The target is a bacterial phage tail protein: MARAAINVLGATGATYDFVTAGAGVIASSRKSAGVYQITGCLGMVPFPPVDDGWGYTVNQIDSRADVDIQFEEGVLTVVVTKDDKPYDLKHMITLHILVPDAPVVPMPPIEIPESVEEPEPPVEDAES

The starting antibody Fv, with heavy (HC) and light (LC) chains each numbered sequentially: VH: EVQLQQSGAELVKPGASVKLSCKASGYIFIIVLTHWVKQRPGRGLEWIGRILPLTGSVKYNLKFKSKATLTVDKPSSTAYMQLSSLTSEDSAVYYCARQFFDEDYYYEYWGQGTTLTVSS VL: QAVVTQESALTTSPGETVTLTCRSSTGAVTEDTTRNWVQEKPRHLFTGLIGGINARTPGVPARFSGSLIGNKAALTITGAQTEDEAIYFCALWIGKGWVFGGGTKLTVL

Predicted complex (target, then binder):
């Protein structure tokens, strides 16, 4: 499993600037005020959590909010409250997640020329 | 229709413990806070605490932190409150209430209450 | 220890506008103070009316509204009806938790 960080915008639940070396389709959404869901990931980092803590970051403007996170049945759920009221983050949350490994691309064999030369076949263009 | 069904009345002796239950039906989000409230005659309402079923995260009124323990069973949509070291001061009606927001609308549903009597 | 204070009793008449208030001993109630208004009718029948800040529960009559008046939370009943006779509790989130007021007994004569 590969490690990644996903940014989830507080106002919309949309993914922002997500790039991973892993694979899979990772999606995020806002279900209601202060409630975000992420699908396609394999769980949270660190695993196991340190002192019941998961790897996330919120902007200091949101530092007084309470963040509750659970991964169950393939869904990562984030619940944010402030003063016991559902609260859309004013900025975003960055979540440290596990994603599927990218497929290993086999290295092409290195051909070592033999002492007998053969005519080269025509080179075909590769498609993009 | 949302309904909160609380467990039946309890008569217990001082020093014992009791576990009250609150089962929701009709419409339940795992993200819905469950609150517990104490009512004694002529003394109004006291907030005991609340639990978020998603994580089991609890906030307690400091007055009740050593008295009450809040838990949930997510599969059955049931919240529990255990009261320990019971005294006559714990005799009251106890309510569960669930509150949530859906878009711009506020929803709050109350159980019917559980009467606890602590008597020697 | 925070105390939330409400009028102990108010009397109004059908069709009149009445306002219940709710104040905190620890400071002003502000635009951002999370608050709830709850109605208690006989036999321990509790109905949430207003929550979050001033959001009304669907099915609660539009005559009920929440507002901020000076440093206090307010519940206004515009055109009171006889079925509005009840006890009204305010709860405020004050730093560490919810604090209920003592409740206002509203009589409609």
């Amino acid at each position: 499993m590969a490690r990644a960080a996903i940014n989830v915008l507080g106002a919309t639940g949309a993914t922002y600037d997500f790039v991973t070396a892993g694979a899979g389709v990772i999606a995020s959404s806002r279900k209601s005020a202060g409630v975000y869901q992420i699908t396609g990931c394999l769980g949270m980092v660190p695993f196991p959590p340190v002192d019941d803590g998961w790897g996330y970051t919120v902007n200091q403007i949101d530092s007084r909010a309470d963040v509750d996170i659970q991964f169950e049945e393939g869904v990562l759920t984030v619940v944010v409250t402030k003063d016991d009221k559902p609260y859309d983050l004013k900025h975003m949350i960055t979540l440290h997640i596990l994603v599927p490994d990218a497929p290993v691309v086999p290295m092409p064999p290195i051909e070592i020329p033999e002492s007998v030369e053969e005519p080269e076949p025509p080179v075909e263009d590769a498609e993009s | 229709e949302v309904q909160l069904q609380q467990s039946g009345a309890e008569l217990v002796k001082p020093g014992a413990s009791v576990k009250l239950s609150c089962k929701a039906s009709g419409y339940i989000f795992i993200i819905v806070l469950t609150h517990w409230v104490k009512q004694r005659p002529g003394r109004g309402l006291e907030w005991i605490g609340r639990i978020l079923p998603l994580t089991g995260s609890v906030k307690y009124n400091l007055k009740f932190k050593s008295k009450a323990t809040l838990t949930v069973d997510k599969p059955s949509s049931t919240a529990y409150m255990q009261l320990s070291s019971l005294t006559s001061e714990d005799s009251a009606v106890y309510y569960c209430a669930r509150q949530f927001f859906d878009e711009d609308y506020y929803y709050e549903y109350w159980g019917q209450g559980t009467t606890l009597t602590v008597s020697s | 220890q925070a105390v939330v204070t409400q009028e102990s009793a108010l009397t109004t008449s059908p069709g009149e506008t009445v306002t219940l208030t709710c104040r905190s001993s620890t400071g002003a109630v502000t635009e951002d103070t999370t608050r709830n208004w709850v109605q208690e009718k006989p036999r321990h029948l509790f109905t949430g009316l207003i929550g979050g800040i001033n959001a009304r529960t669907p099915g609660v009559p539009a005559r009920f509204s929440g507002s901020l008046i000076g440093n206090k939370a307010a519940l206004t009943i515009t055109g009171a009806q006889t079925e509005d006779e009840a006890i009204y509790f305010c709860a405020l989130w004050i730093g560490k938790g919810w604090v209920f007021g003592g409740g206002t007994k509203l009589t409609v004569l």

Every structure and binding effect described here is predicted by computation, not measured.

The HC T55->I variant is predicted to bind the target worse than the starting design. In CDR-H2, the threonine lies against target D68 and hydrogen-bonds to it. Isoleucine keeps the contact and reaches target Q70, but has no hydroxyl to offer the carboxylate, which may explain the loss. The starting design remains the incumbent.

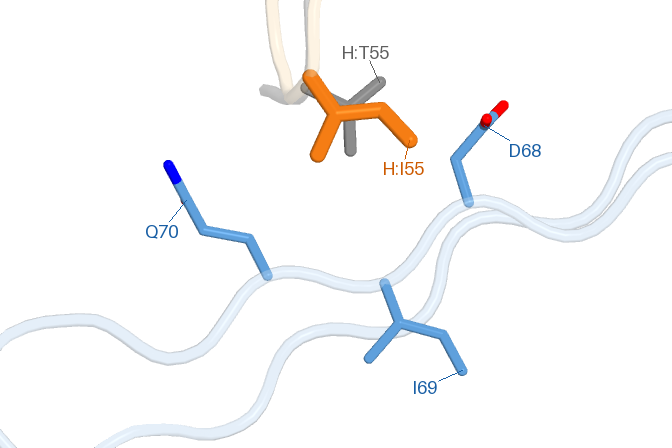
HC T55->I beside target D68, I69 and Q70, with the old side chain in gray, the new in orange and target residues in blue. Only one of the repeated predictions is pictured each time, with dashes for its possible hydrogen bonds; some don't hold up in repeat predictions, and the text doesn't count them.

As far as predicted binding goes, LC T34->E/I53->L is detrimental. In CDR-L1, the glutamate trades threonine's hydrogen bond to the target D83 backbone for a salt bridge with target K85, while the CDR-L2 leucine loses isoleucine's contact with that lysine. Gains elsewhere, including a salt bridge from HC K59 to target D84, do not compensate. The pair is dropped, with neither mutation singled out.

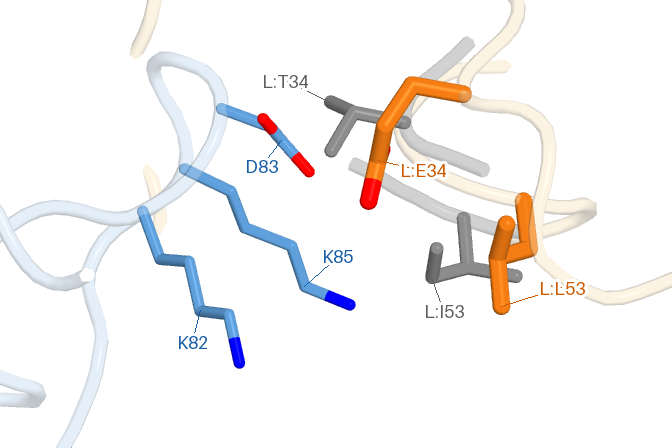
LC T34->E/I53->L near target K82, D83 and K85.

HC F101->W/LC T34->Y, when placed in the incumbent, shifts predicted binding sharply for the worse. HC F101, in CDR-H3, normally rests on target K85 and P86, and LC T34 bonds to the backbone of the same loop. Larger rings may crowd that loop, but the variant cannot be placed reliably on the target, so its contacts are unknown. The incumbent stands.

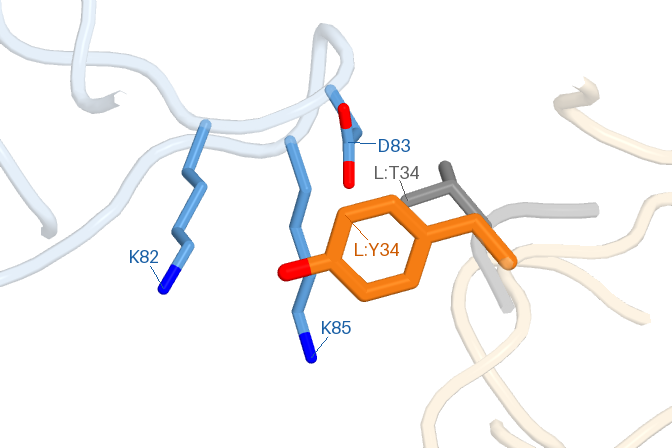
LC T34->Y near target K82, D83 and K85.

The HC L54->K/LC W93->Y variant is predicted to bind far worse and is discarded. In the incumbent, HC L54 in CDR-H2 covers target Q70, T77 and V79, while LC W93 in CDR-L3 lies on target D83 and D84 and hydrogen-bonds to the former. No dependable binding geometry emerges for the variant. A charge on a partly nonpolar patch and the loss of the indole are both plausible causes.

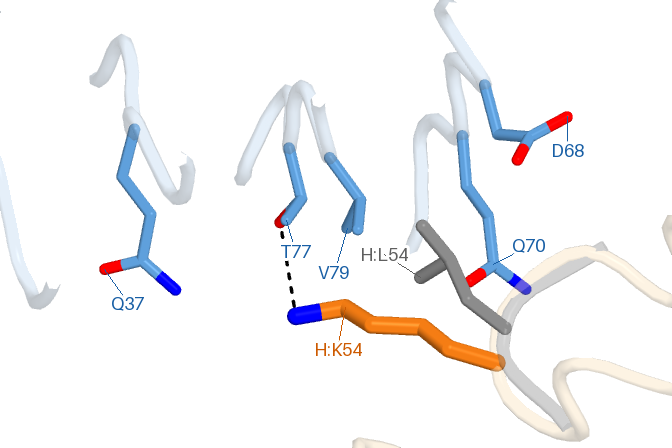
HC L54->K with target D68, Q70, T77 and V79.

For binding to the target, HC L54->A/T55->V is computed to be detrimental. Alanine only grazes target Q70 and V79, and valine meets target D68, I69 and Q70 without threonine's hydrogen bond. The antibody shifts, bringing HC Y106 against target K85. Reduced nonpolar coverage and the missing hydroxyl could each contribute, and neither mutation is kept.

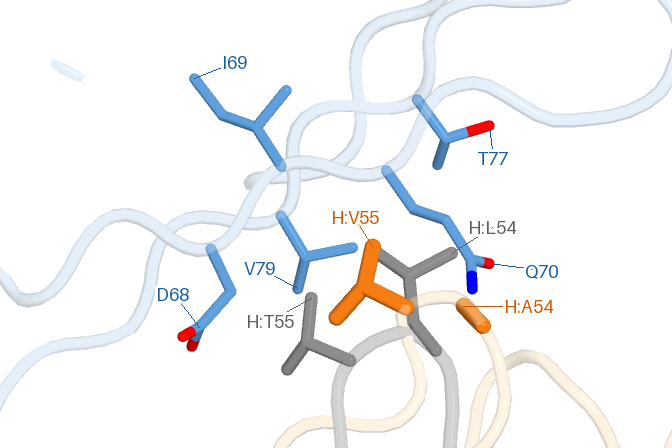
HC L54->A/T55->V with target D68, I69, Q70, T77 and V79.

LC T34->N, placed in the incumbent, favorably shifts predicted binding. Where threonine hydrogen-bonds to the backbone of target D83, asparagine bonds to the backbone at both D83 and D84 and also touches target K85. Its amide, which can both donate and accept hydrogen bonds, appears well matched to this loop's exposed main chain. This variant becomes the incumbent.

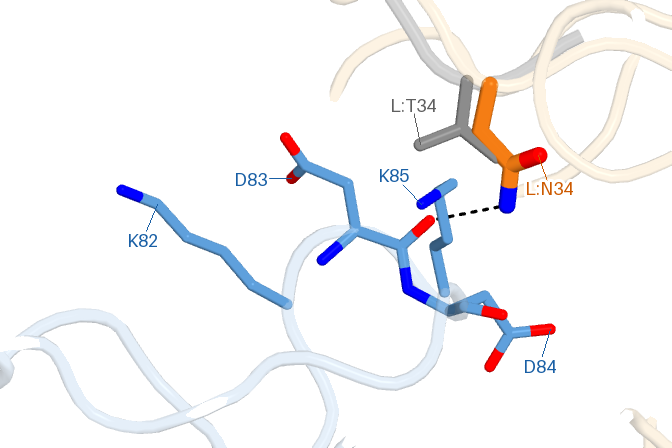
LC T34->N beside target K82, D83, D84 and K85.

The HC S57->R variant is expected to bind about as well as the incumbent. In CDR-H2, serine's hydrogen bond to target D68 becomes a salt bridge, and HC E103 pairs with target R30. However, LC N34 loses its bond to the target D84 backbone, so gains and losses may cancel. The serine stays.

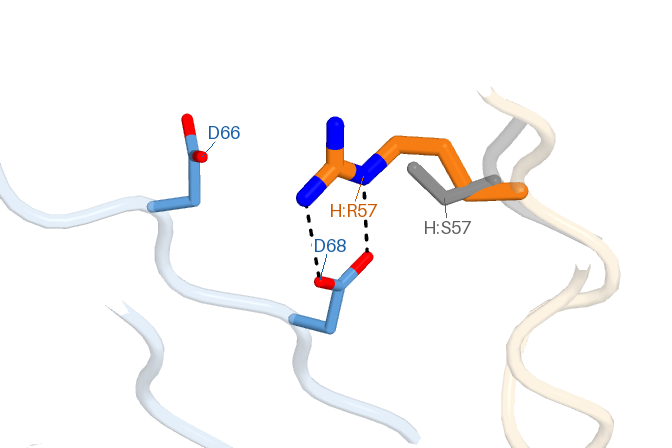
HC S57->R with target D66 and D68.

In terms of modelled binding, HC L54->T/LC W93->K is severely detrimental. It removes the leucine over target Q70, T77 and V79 and the tryptophan against target D83 and D84, and the resulting complex is too uncertain to read. Changing these positions together again proves costly, suggesting that at least one needs its large hydrophobic side chain. The incumbent is unchanged.

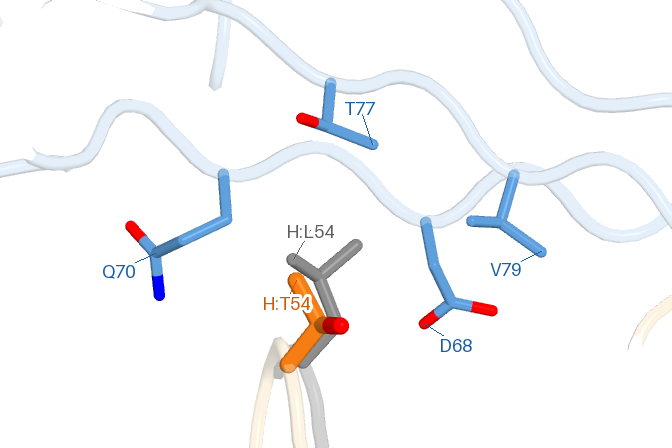
HC L54->T, laid onto the earlier design's pose, with target D68, Q70, T77 and V79.

Introducing HC K59->G/LC W98->S into the incumbent causes a large unfavorable shift in predicted binding. The CDR-H2 lysine forms a salt bridge with target D66, and the CDR-L3 tryptophan both touches and hydrogen-bonds to target D84. Glycine and serine are probably too small to fill these roles, though the variant yields no trustworthy placement to show which loss matters more. Both original residues stay.

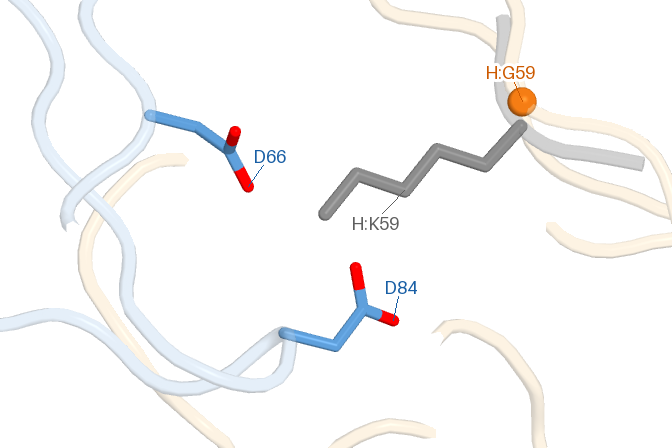
HC K59->G, overlaid on the earlier design's pose, with target D66 and D84.

The HC L33->R/F101->I variant is predicted to bind worse and is set aside. In CDR-H1, a leucine that just brushes target D84 becomes an arginine against target P86. HC I101 keeps phenylalanine's contact with that proline and adds target K85, while HC T55 loses its hydrogen bond to target D68. The cost could lie in that bond, the missing ring or the added positive charge.

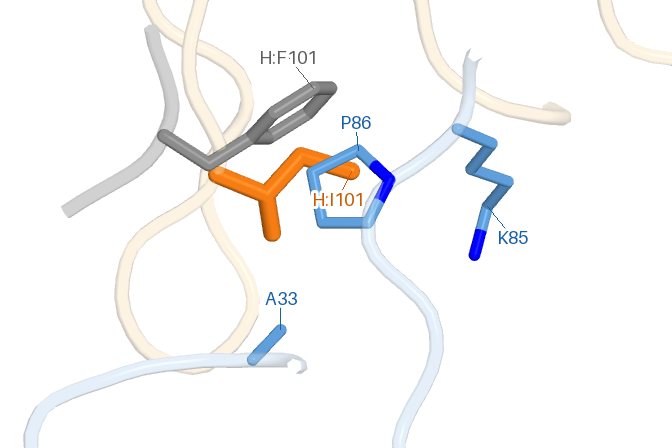
HC F101->I with target A33, K85 and P86.

As far as binding the target goes, HC F29->D/L52->I is predicted to be beneficial. HC position 29, in CDR-H1, makes no lasting target contact either way. In CDR-H2, isoleucine keeps leucine's contact with target V79 but leaves D68. Neighbors rearrange: HC I31 moves from target V79 to P86, HC L33 settles on target D84, and HC L54 exchanges target Q70, backbone hydrogen bond included, for V35. These contacts do not clearly explain the gain. Both mutations enter the incumbent.

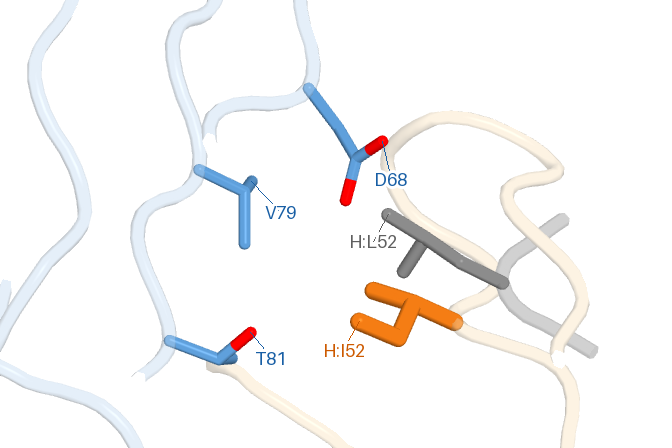
HC L52->I with target D68, V79 and T81.

HC Y107->E, when placed in the incumbent, leaves predicted binding about where it was. Neither side chain at this CDR-H3 position steadily engages the target, which probably explains the tolerance. A backbone hydrogen bond from LC G52 to target K85 disappears without evident cost. The mutation is not adopted.

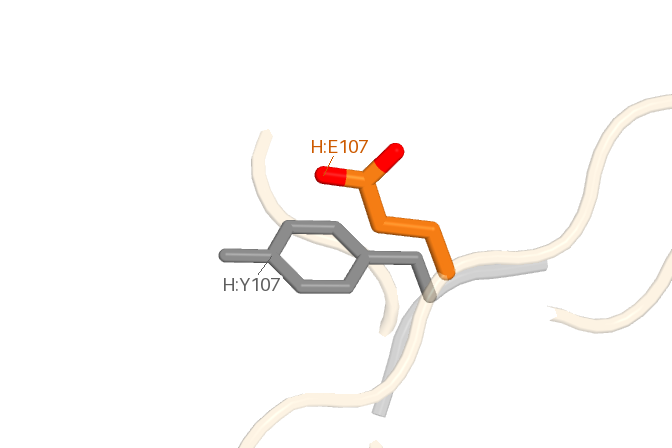
HC Y107->E, with no target residue close enough to draw.

The HC F101->N/LC N34->H variant is computed to bind far worse. HC N101 leaves target K85 and P86 to hydrogen-bond with target S32 and the A33 backbone. LC H34 touches target D83 and K85 but lacks asparagine's backbone bonds. Despite some new packing elsewhere, HC I31 loses target V35 and P86, and HC E103 loses target R30. The new polar bonds seem a poor exchange for the original hold on the loop, and the incumbent stays.

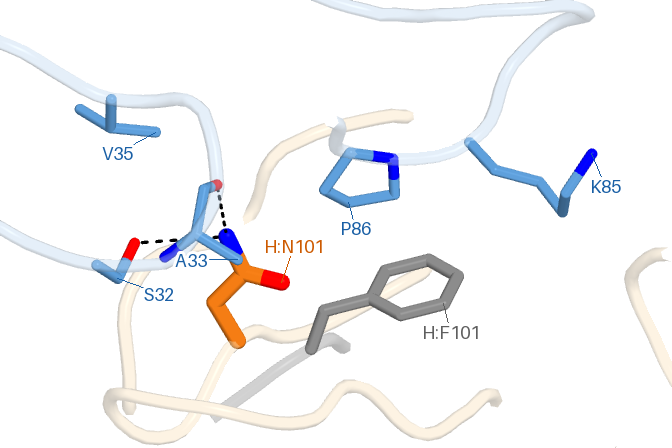
HC F101->N with target S32, A33, V35, K85 and P86.

For predicted binding, HC I31->F is neutral. The CDR-H1 ring keeps isoleucine's contacts with target V35 and P86 and extends to V79 and T81. This largely nonpolar patch apparently has room for an aromatic residue, but the wider contact brings no clear advantage. The incumbent keeps isoleucine.

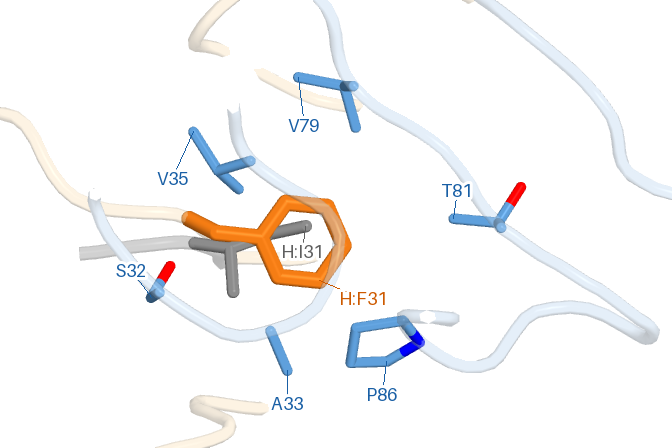
HC I31->F with target V35, V79, T81 and P86.

HC I31->L/E103->D, added to the incumbent, shifts modelled binding favorably. Leucine holds target V35 and P86 and adds V79. In CDR-H3, the shorter aspartate preserves the salt bridge with target R30 while meeting S32 and hydrogen-bonding to the A33 backbone. Target K85 gains LC I53 as a partner but loses HC F101 and LC G52, and HC L54 leaves target V35. A closer fit around target R30 to A33 may help, although neither mutation is tested alone. This variant becomes the incumbent.

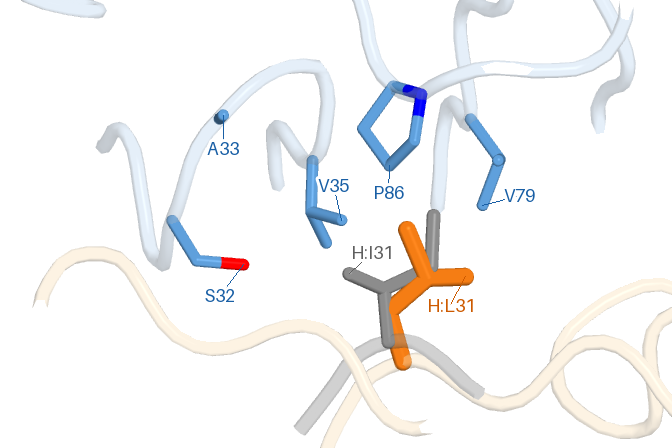
HC I31->L with target S32, A33, V35, V79 and P86.

The HC I52->V/F101->W variant is predicted to bind worse and is not kept. Valine scarcely reaches target V79, and tryptophan meets only target P86, as phenylalanine does. HC D103 loses its contacts with target S32 and A33, and LC I53 comes off target K85. The smaller residue may leave a gap, or the larger ring may displace its neighbors.

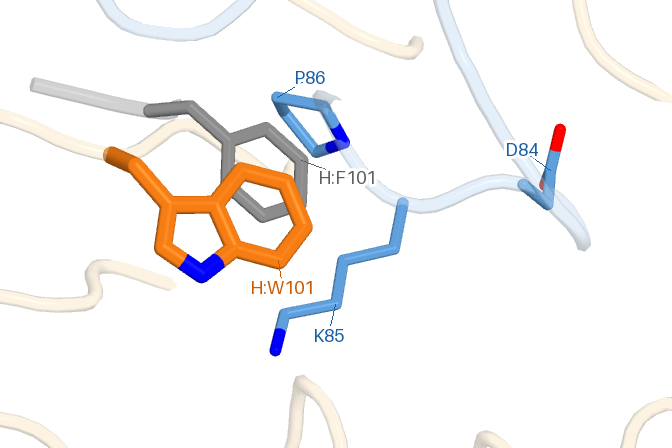
HC F101->W with target D84, K85 and P86.

As far as computed binding goes, LC D32->G is neutral. Both aspartate and glycine only skim target D83 from CDR-L1, so this side chain probably contributes little. The incumbent is retained.

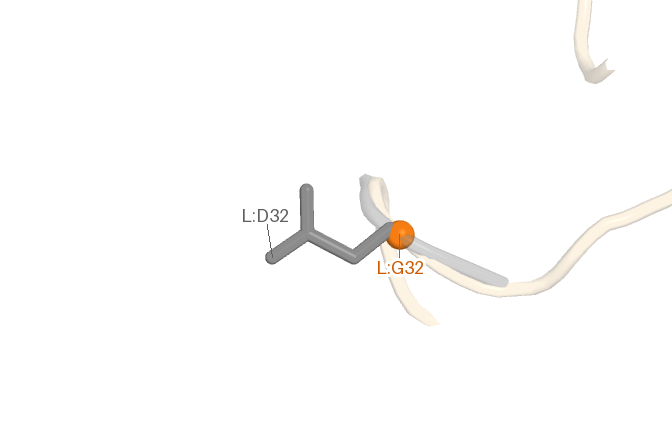
LC D32->G, with no target residue near enough to show.

The best design carries HC F29->D/I31->L/L52->I/E103->D and LC T34->N. Its interface is confidently modelled, and it is predicted to bind far better than the start.

Its sequence is: VH: EVQLQQSGAELVKPGASVKLSCKASGYIDILVLTHWVKQRPGRGLEWIGRIIPLTGSVKYNLKFKSKATLTVDKPSSTAYMQLSSLTSEDSAVYYCARQFFDDDYYYEYWGQGTTLTVSS VL: QAVVTQESALTTSPGETVTLTCRSSTGAVTEDTNRNWVQEKPRHLFTGLIGGINARTPGVPARFSGSLIGNKAALTITGAQTEDEAIYFCALWIGKGWVFGGGTKLTVL

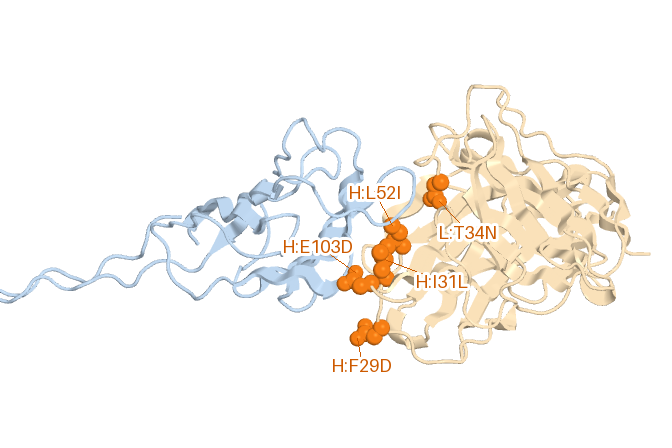
The whole final complex, with the target pale blue, the binder pale orange and side chains that differ from the start as orange spheres.

The predictions favor a binder that holds the target's D83 to P86 loop through both hydrogen bonds and packing. The clearest lesson is the compact amide of LC N34, which bonds to the loop's backbone and is the only gain traced to a single mutation. Around it, LC W93 and W98 cover the loop's aspartates, HC R50 and L33 meet target D84, LC I53 touches target K85, and HC F101 rests on target P86.

On the adjacent strands, the favored design gathers aliphatic side chains, HC L31, I52 and L54, around target V79. Small hydroxyl residues at HC 55 and 57 face target D68, although only the serine still hydrogen-bonds to it in the best design. Complementary charges complete the site: HC K59 with target D66, framework HC K74 with target E72, and HC D103 with target R30.

The predictions argue against isoleucine at HC 55, and suggest that an added salt bridge or a wider contact is not enough by itself. They also disfavor replacing the CDR-L3 tryptophans or HC K59, L54 or F101, shortening HC I52, and putting glutamate or a ring at LC 34, though these cautions all rest on paired mutations whose separate effects are unknown.